Side-chain substitutions in a minibinder against the hemocin immunity protein

The target is the hemocin immunity protein from Haemophilus. Its binding site combines a helical surface rich in aromatic side chains with neighboring strands and loops that carry nonpolar and acidic groups.

Target sequence: MEKGILGPHEGKELELMLRGEKQVALFNQELGIPDAFLPYLELGMLHSKTVQRHVNDVCLTDFIVYLPQSLALAEQMEVLLPASTVNGFDPKVEREIGRILGYREKDIDYYIQHFQDNLEKYRQQYS

The starting design is a 73-residue minibinder that meets this site mainly through its second helix: MRRTPREEAALVAKLSERFIQQVIRFLMVQLGLSLERILEILAEAAEEVGPSEDPEQRRRDVAAAIERRFEND

Structure prediction before any mutation:
């Protein structure tokens, strides 16, 4: 398999969204939405939705940031996120999430394979 | 203003949209680590990065170091 990019939009999500090349971005509440997004959210140039879910007794909150014209994609993400779990995640759900985020298929493939190959190592290394 | 390696790792993680955030979530949900402990782990990766005169280059280098920590060869 050709090596993909883990985090292919890291650090450039806002730039890509303002250019119309990315419709939806996803951030978690633990770290929050990057500060650079805030003026655009205040101006209504970007919109956000909040999604909560419970996994193994942990409450996870995510922020879906989207271009106003892309509400339908944000609504699809809103439905997909509750089905997403890290330990035993469904590749079909993760692929659909990656597509909404605007990732290339090869980067999505690489991400899925990476987690499938390495989760047990993380469990052993950090438990 | 200067950031500690831990503060810098938190900033880099906040700028990451999917991969690093999913790693954080795995460590929290499946392994029970606190966010504080997770940020300490990420800070260890940031400490591997040498100094840079360009703050944006340093952020990219820190992100790459974090990814390498969780990308096994």
């Amino acid at each position: 398999m050709e090596k993909g990019i883990l985090g292919p939009h890291e650090g450039k999500e806002l730039e890509l969204m303002l250019r119309g090349e990315k419709q939806v971005a996803l951030f978690n509440q633990e770290l929050g939405i990057p500060d650079a997004f805030l003026p655009y959210l205040e101006l209504g140039m970007l919109h956000s939705k909040t999604v909560q879910r419970h996994v193994n007794d942990v409450c996870l909150t995510d922020f879906i940031v989207y271009l106003p014209q892309s509400l339908a994609l944000a609504e699809q993400m809103e439905v997909l996120l509750p089905a997403s779990t890290v330990n035993g995640f469904d590749p079909k759900v993760e692929r659909e999430i990656g597509r909404i985020l605007g990732y290339r298929e090869k980067d999505i493939d690489y991400y899925i394979q990476h987690f499938q190959d390495n989760l047990e190592k993380y469990r052993q290394q950090y438990s | 203003m200067r950031r500690t390696p831990r503060e810098e790792a938190a900033l880099v993680a906040k700028l990451s949209e999917r991969f690093i955030q999913q790693v954080i979530r795995f460590l929290m949900v499946q392994l029970g680590l606190s966010l504080e402990r997770i940020l300490e782990i990420l800070a260890e990766a940031a400490e591997e990065v040498g100094p840079s005169e360009d703050p944006e280059q340093r952020r990219r280098d820190v992100a790459a170091a974090i990814e390498r920590r969780f990308e096994n060869d």

All structures and outcomes described here come from computational prediction of the interface and have not been measured. Each variant is built on the running best, initially the starting design, and compared with it.

F26->K is predicted to bind far worse. In the binder's second helix, F26 lies against target V86, L119, Y122 and R123, and the lysine variant has no reliable bound model. Trading a broad ring for a slender, charged chain probably leaves this largely nonpolar patch poorly filled.

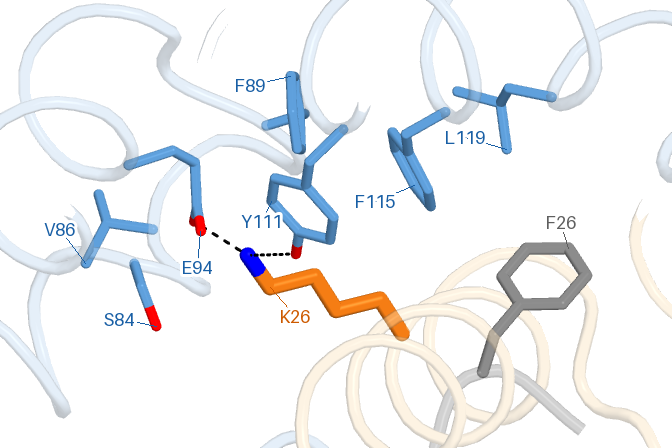
F26->K near target V86, F115 and L119, with the old side chain in gray, the new one in orange and target residues in blue. Only one of the repeated predictions is pictured each time, with dashes for its possible hydrogen bonds; the description keeps to bonds found in a majority of the models.

R18->M is computed to be strongly unfavorable. Early in the same helix, R18 forms a salt bridge with target E94 and rests against target Y103 and Y111. Methionine keeps a flexible chain but lacks the charge, so the lost pairing is a likely cause, although the variant's placement is uncertain.

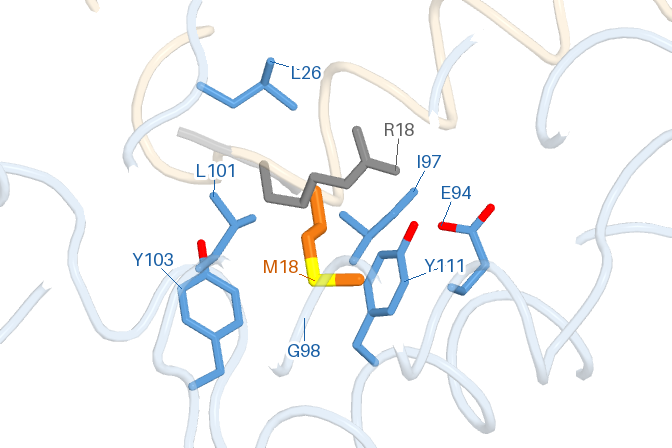
R18->M among target E94, Y103 and Y111.

For L27->N, the predicted effect is strongly negative. This second-helix leucine touches the ring of target Y126. No dependable pose emerges with asparagine, whose small polar amide is presumably a poor partner for an aromatic face.

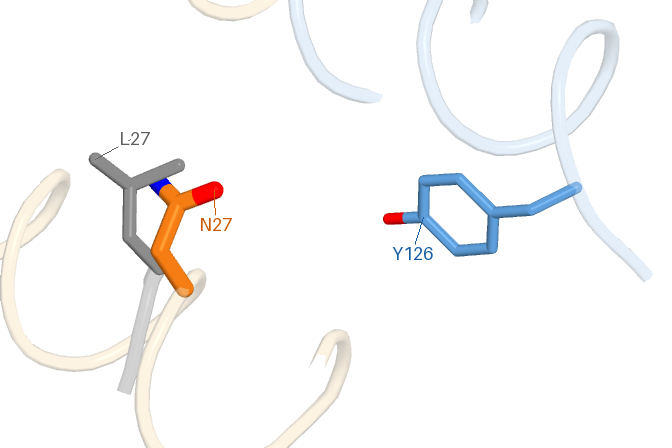
L27->N beside target Y126.

Together, F26->D and E71->M are predicted to diminish binding. The first removes the ring that meets target L119 and Y122. The second, in the binder's tail, removes a glutamate that pairs with target K3 and contacts target L6 and H114. Either loss could matter, and the new contacts cannot be read with confidence. The starting design remains the running best.

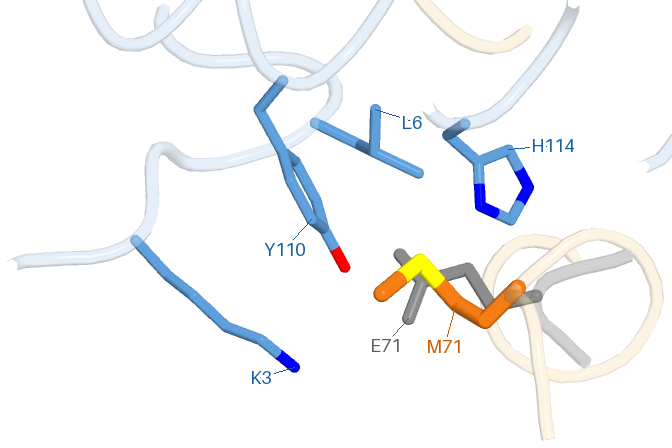
E71->M near target K3, L6 and H114.

The variant with L15->F and F19->Y is predicted to bind worse. In the loop before the second helix, L15 touches target P34 and shares a backbone hydrogen bond with target G11. Binder F19 nestles among target L6, Y111, H114 and F115. Extra bulk in the loop or a hydroxyl in that cluster may fit badly, but the uncertain model cannot distinguish the two.

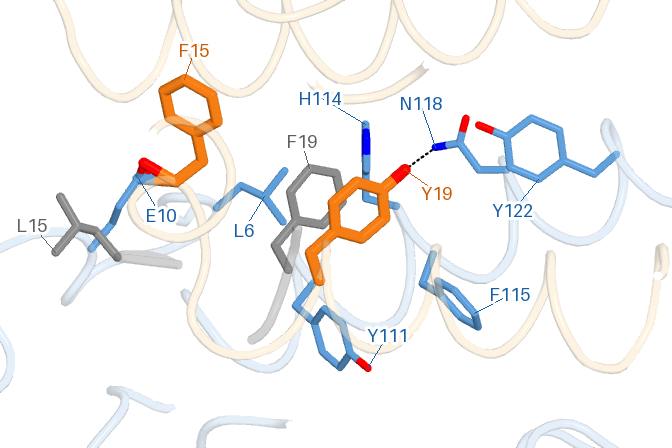
L15->F and F19->Y with target L6, E10, Y111, H114 and F115.

Combining M28->R with E71->G is predicted to boost binding. In the second helix, M28 simply lies against target E30, whereas arginine keeps that contact and adds a salt bridge. Glycine at binder position 71 gives up the salt bridge to target K3 and only grazes the target helix around H114 and N118. The new charge pair is an appealing explanation, though a more flexible tail could also contribute. Both substitutions enter the running best.

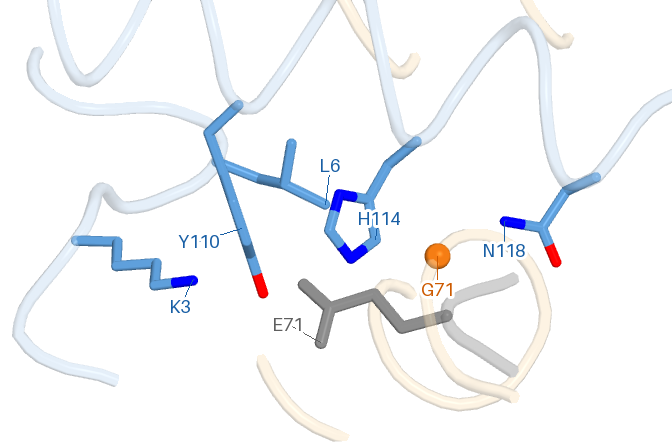
E71->G near target K3, L6, H114 and N118.

R28->V with Q30->R is computed to be highly unfavorable. Valine cannot form the salt bridge to target E30, and arginine replaces a second-helix glutamine that hydrogen-bonds to target N87. The complex is not modelled reliably, but disturbing two polar contacts on one helix could account for the drop.

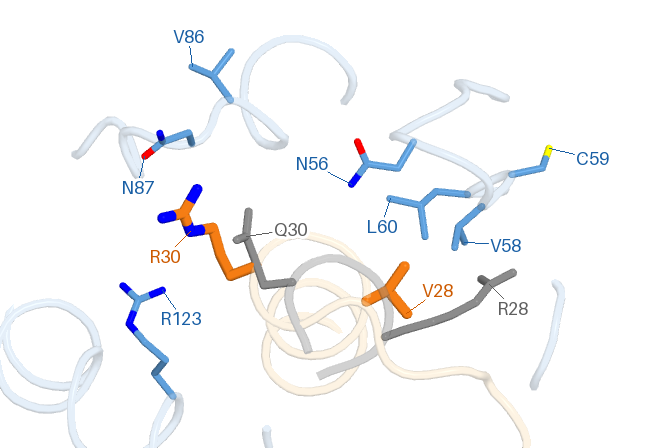
R28->V and Q30->R with target V58, L60, N87 and R123.

F26->L paired with F70->G is predicted to diminish binding sharply. Leucine is nonpolar but offers less surface than the ring lying among target F115, L119 and Y122. In the binder's fourth helix, glycine deletes a ring that meets target Y122 and Y126. Reduced burial is a reasonable inference, with no trustworthy pose to confirm it.

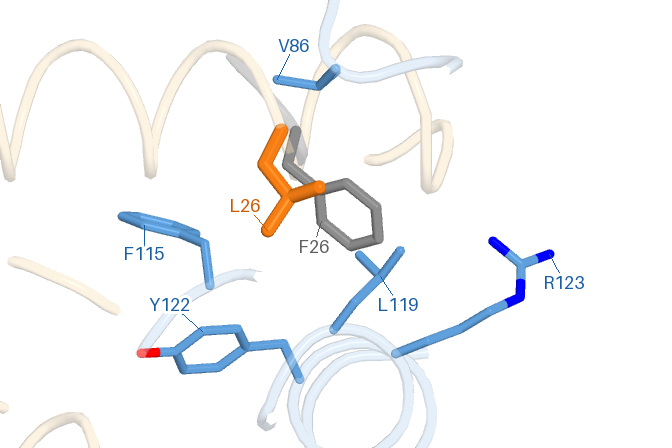
F26->L among target V86, F115, L119, Y122 and R123.

L33->R has a large negative predicted effect. L33, in the loop after the binder's second helix, joins binder L27 in covering target Y126. Where arginine would settle is unclear, but its charge probably disrupts this nonpolar cover.

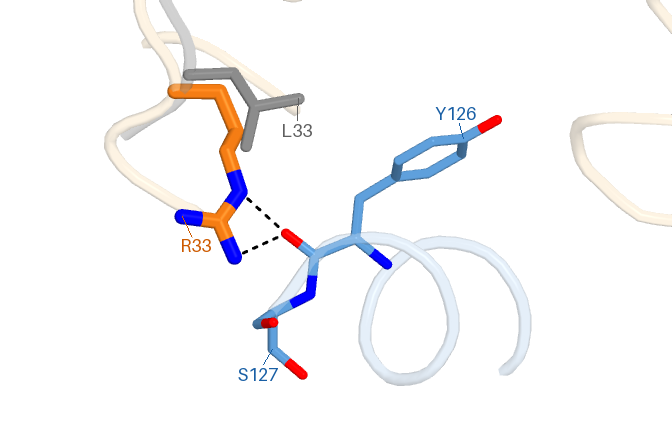
L33->R beside target Y126 and S127.

With L27->I, the design is predicted to bind much worse. The leucine contacts target Y126, and the isoleucine variant cannot be placed convincingly. These residues have the same size, but isoleucine branches closer to the backbone and suits a helix less well. Taken with the asparagine result, this suggests that shape matters here as well as hydrophobicity.

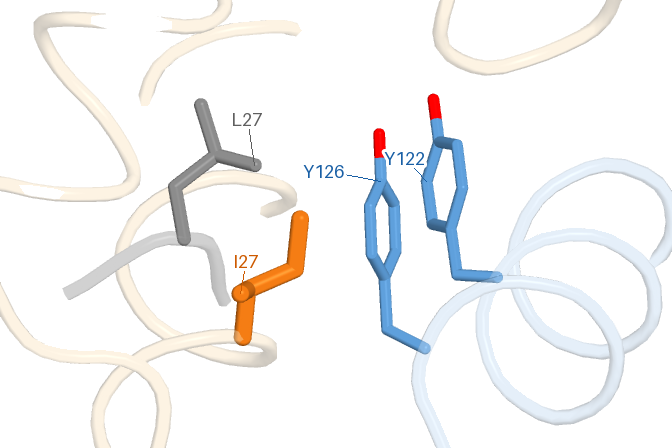
L27->I near target Y122 and Y126.

E17->Y with R69->W is predicted to leave binding about the same. Binder loop residue E17 pairs with target K22 and hydrogen-bonds to target L26 and Y103, but sits near the like charge of target E13. Tyrosine instead lies against target L6 and G7, with a backbone hydrogen bond to target E10. In the fourth helix, W69 keeps a hydrogen bond to target Y126 but loses the backbone bond to target K121. Gains and losses may cancel, and neither substitution is carried forward.

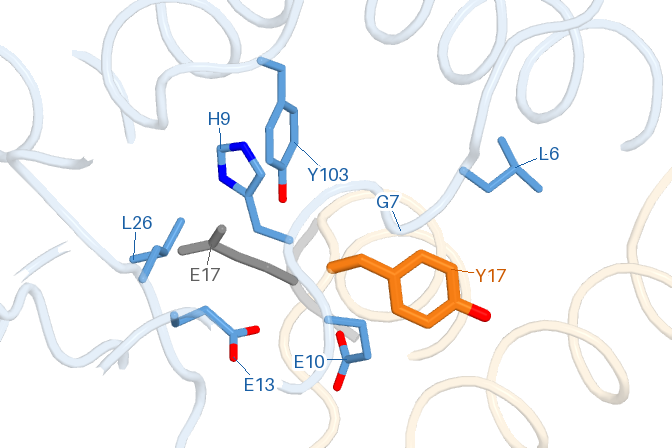
E17->Y with target L6, G7, E10, E13 and Y103.

The predicted effect of R28->A plus E67->R is strongly negative. Alanine removes the salt bridge to target E30, while arginine replaces a fourth-helix glutamate that touches target L6. The result fits a useful role for R28, but the pose is doubtful and the substitutions cannot be judged separately.

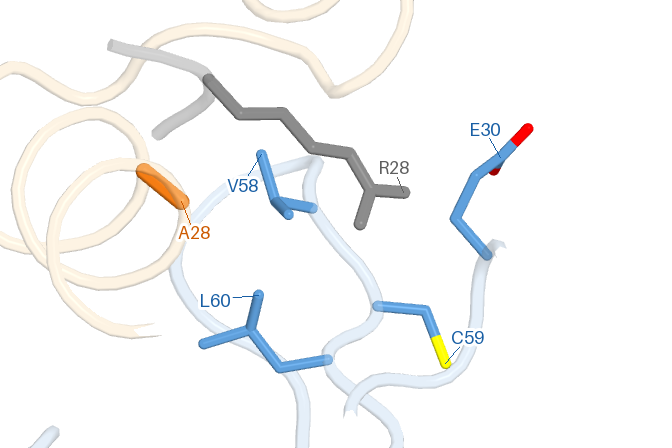
R28->A near target E30, V58 and L60.

L15->P and L33->K together are predicted to bind far worse. In the running best, L15 touches target G11 and P34, and L33 touches target Y126. Proline restricts the loop backbone, and lysine, like arginine before it, brings charge to a nonpolar contact. Either might explain why no clear bound arrangement appears.

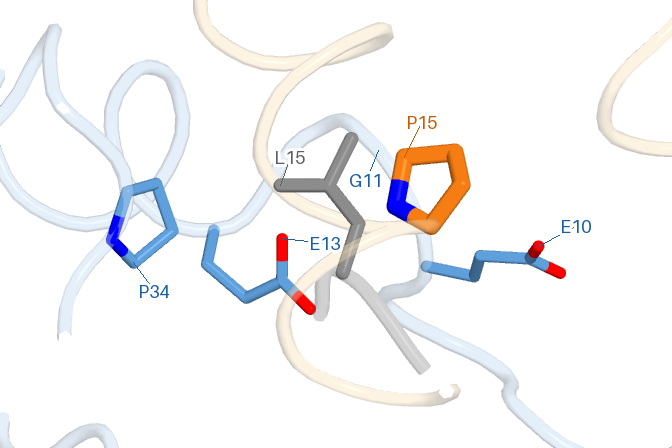
L15->P, overlaid on the earlier design's pose, near target E10, G11 and P34.

R28->F with F70->Y is computed to be very unfavorable. Phenylalanine cannot complement the charge of target E30, and tyrosine adds a hydroxyl to the ring lying against target Y122 and Y126. The new contacts are unresolved. Valine, alanine and phenylalanine at binder position 28 all accompany large losses, though always alongside a second substitution.

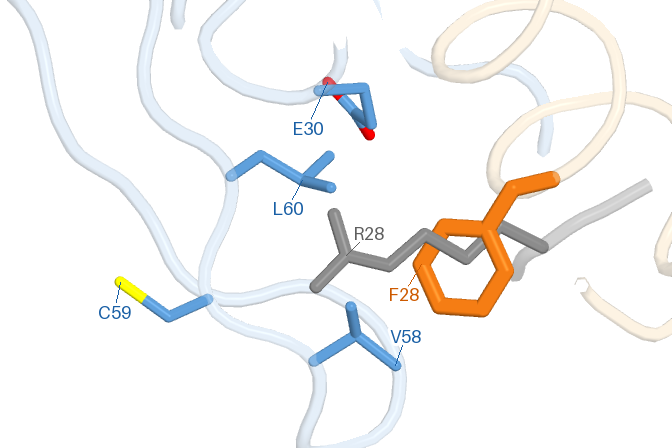
R28->F, overlaid on the earlier design's pose, near target E30, V58 and L60.

The variant carrying Q21->M and F70->W is predicted to bind better. In the second helix, methionine trades the glutamine's hydrogen bond to the backbone of target L26 for contact with target N28. W70 preserves the packing and backbone hydrogen bond with target Y122, and now hydrogen-bonds to target Y126 where phenylalanine only leaned on it. Tryptophan offers both a broad ring and an NH donor, which may suit these tyrosines. The pair is carried into the running best.

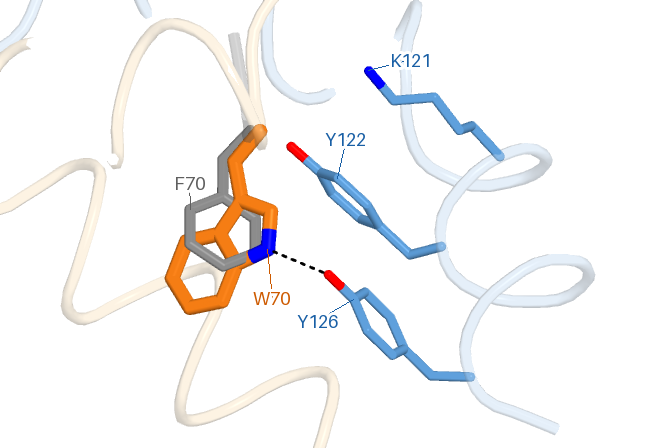
F70->W beside target K121, Y122 and Y126.

F19->Y with V29->F is predicted to diminish binding. Y19 gains hydrogen bonds to target H114 and Y122 but loses contact with target F115. Late in the second helix, F29 retains the valine's contacts with target V55, V58, L60 and V86 but loses target N56. Elsewhere, binder R25 no longer touches target L60, and binder K14 loses its salt bridge to target D35. The larger side chains may shift the fit enough to outweigh the added hydrogen bonds.

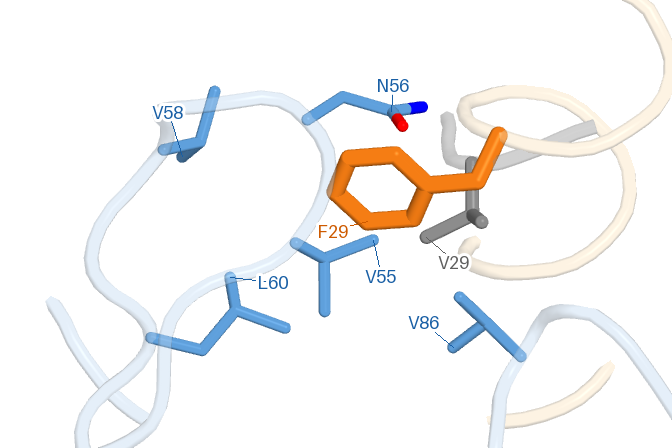
V29->F among target V55, N56, V58, L60 and V86.

M21->Q is computed to be favorable. Restoring glutamine exchanges the contact with target N28 for a hydrogen bond to the backbone of target L26, suggesting that this strand prefers a polar partner. The variant becomes the running best. It differs from the earlier R28 and G71 design only by W70, so the gain from the Q21->M and F70->W pair can now be assigned to tryptophan.

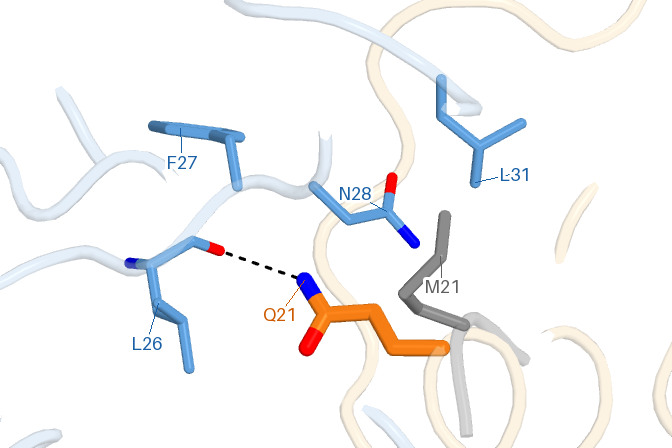
M21->Q beside target L26, F27 and N28.

F26->M with R69->Y is predicted to bind much worse. F26 contacts target F115, L119, Y122 and R123, while the backbone of binder R69 hydrogen-bonds to target K121. The variant yields no credible pose. Flexible methionine may be a poor stand-in for a flat ring, consistent with the other replacements of F26, although tyrosine at position 69 may share the cost.

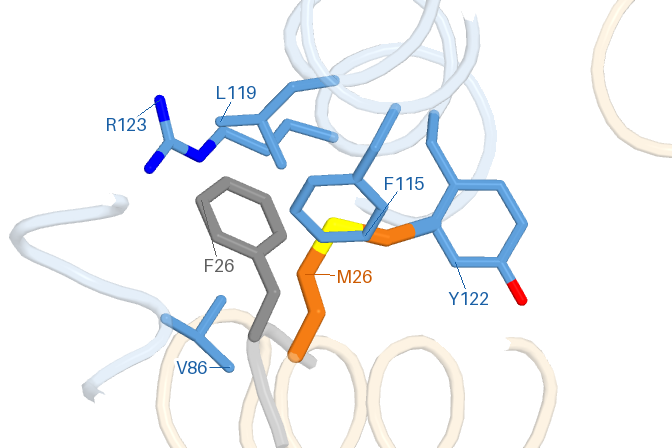
F26->M among target F115, L119, Y122 and R123.

The best design overall carries M28->R, F70->W and E71->G, and is predicted to bind far better than the start.

Its sequence is: MRRTPREEAALVAKLSERFIQQVIRFLRVQLGLSLERILEILAEAAEEVGPSEDPEQRRRDVAAAIERRWGND

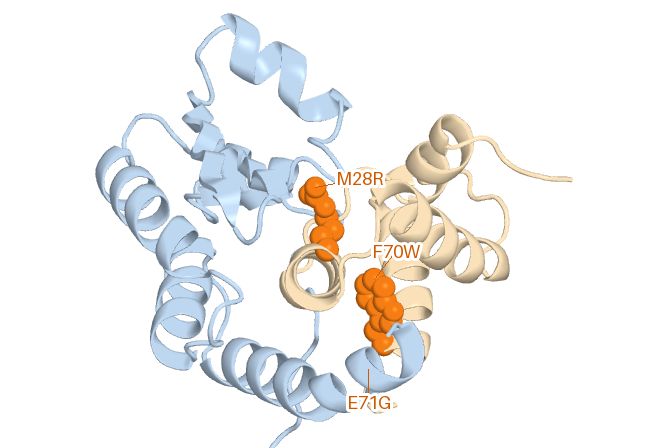
The whole final complex, with the target in pale blue, the binder in pale orange and side chains that differ from the start as orange spheres.

Against this target, the predictions favor a second helix with closely fitted nonpolar side chains. Binder F19 and F26 meet the aromatic surface formed by target Y111, F115 and Y122, and a compact V29 sits against the target's strands. Leucines at binder positions 27 and 33 cover target Y126, while tryptophan at position 70 adds a hydrogen bond to it. The tail can do without its glutamate at position 71, though glycine's own contribution is not isolated.

Around this core, the predictions favor positive charge facing the target's acids: binder R18 with target E94, binder R28 with target E30, and the unvaried binder R25 with target E30 and D62. Glutamine at binder position 21 supplies a hydrogen bond to the target backbone. The changes they disfavor most clearly are charge at binder positions 26 or 33, loss of R18, and a polar or differently branched residue at 27. Paired substitutions also argue, less directly, against removing R28, giving up the ring at 26, or enlarging F19 and V29.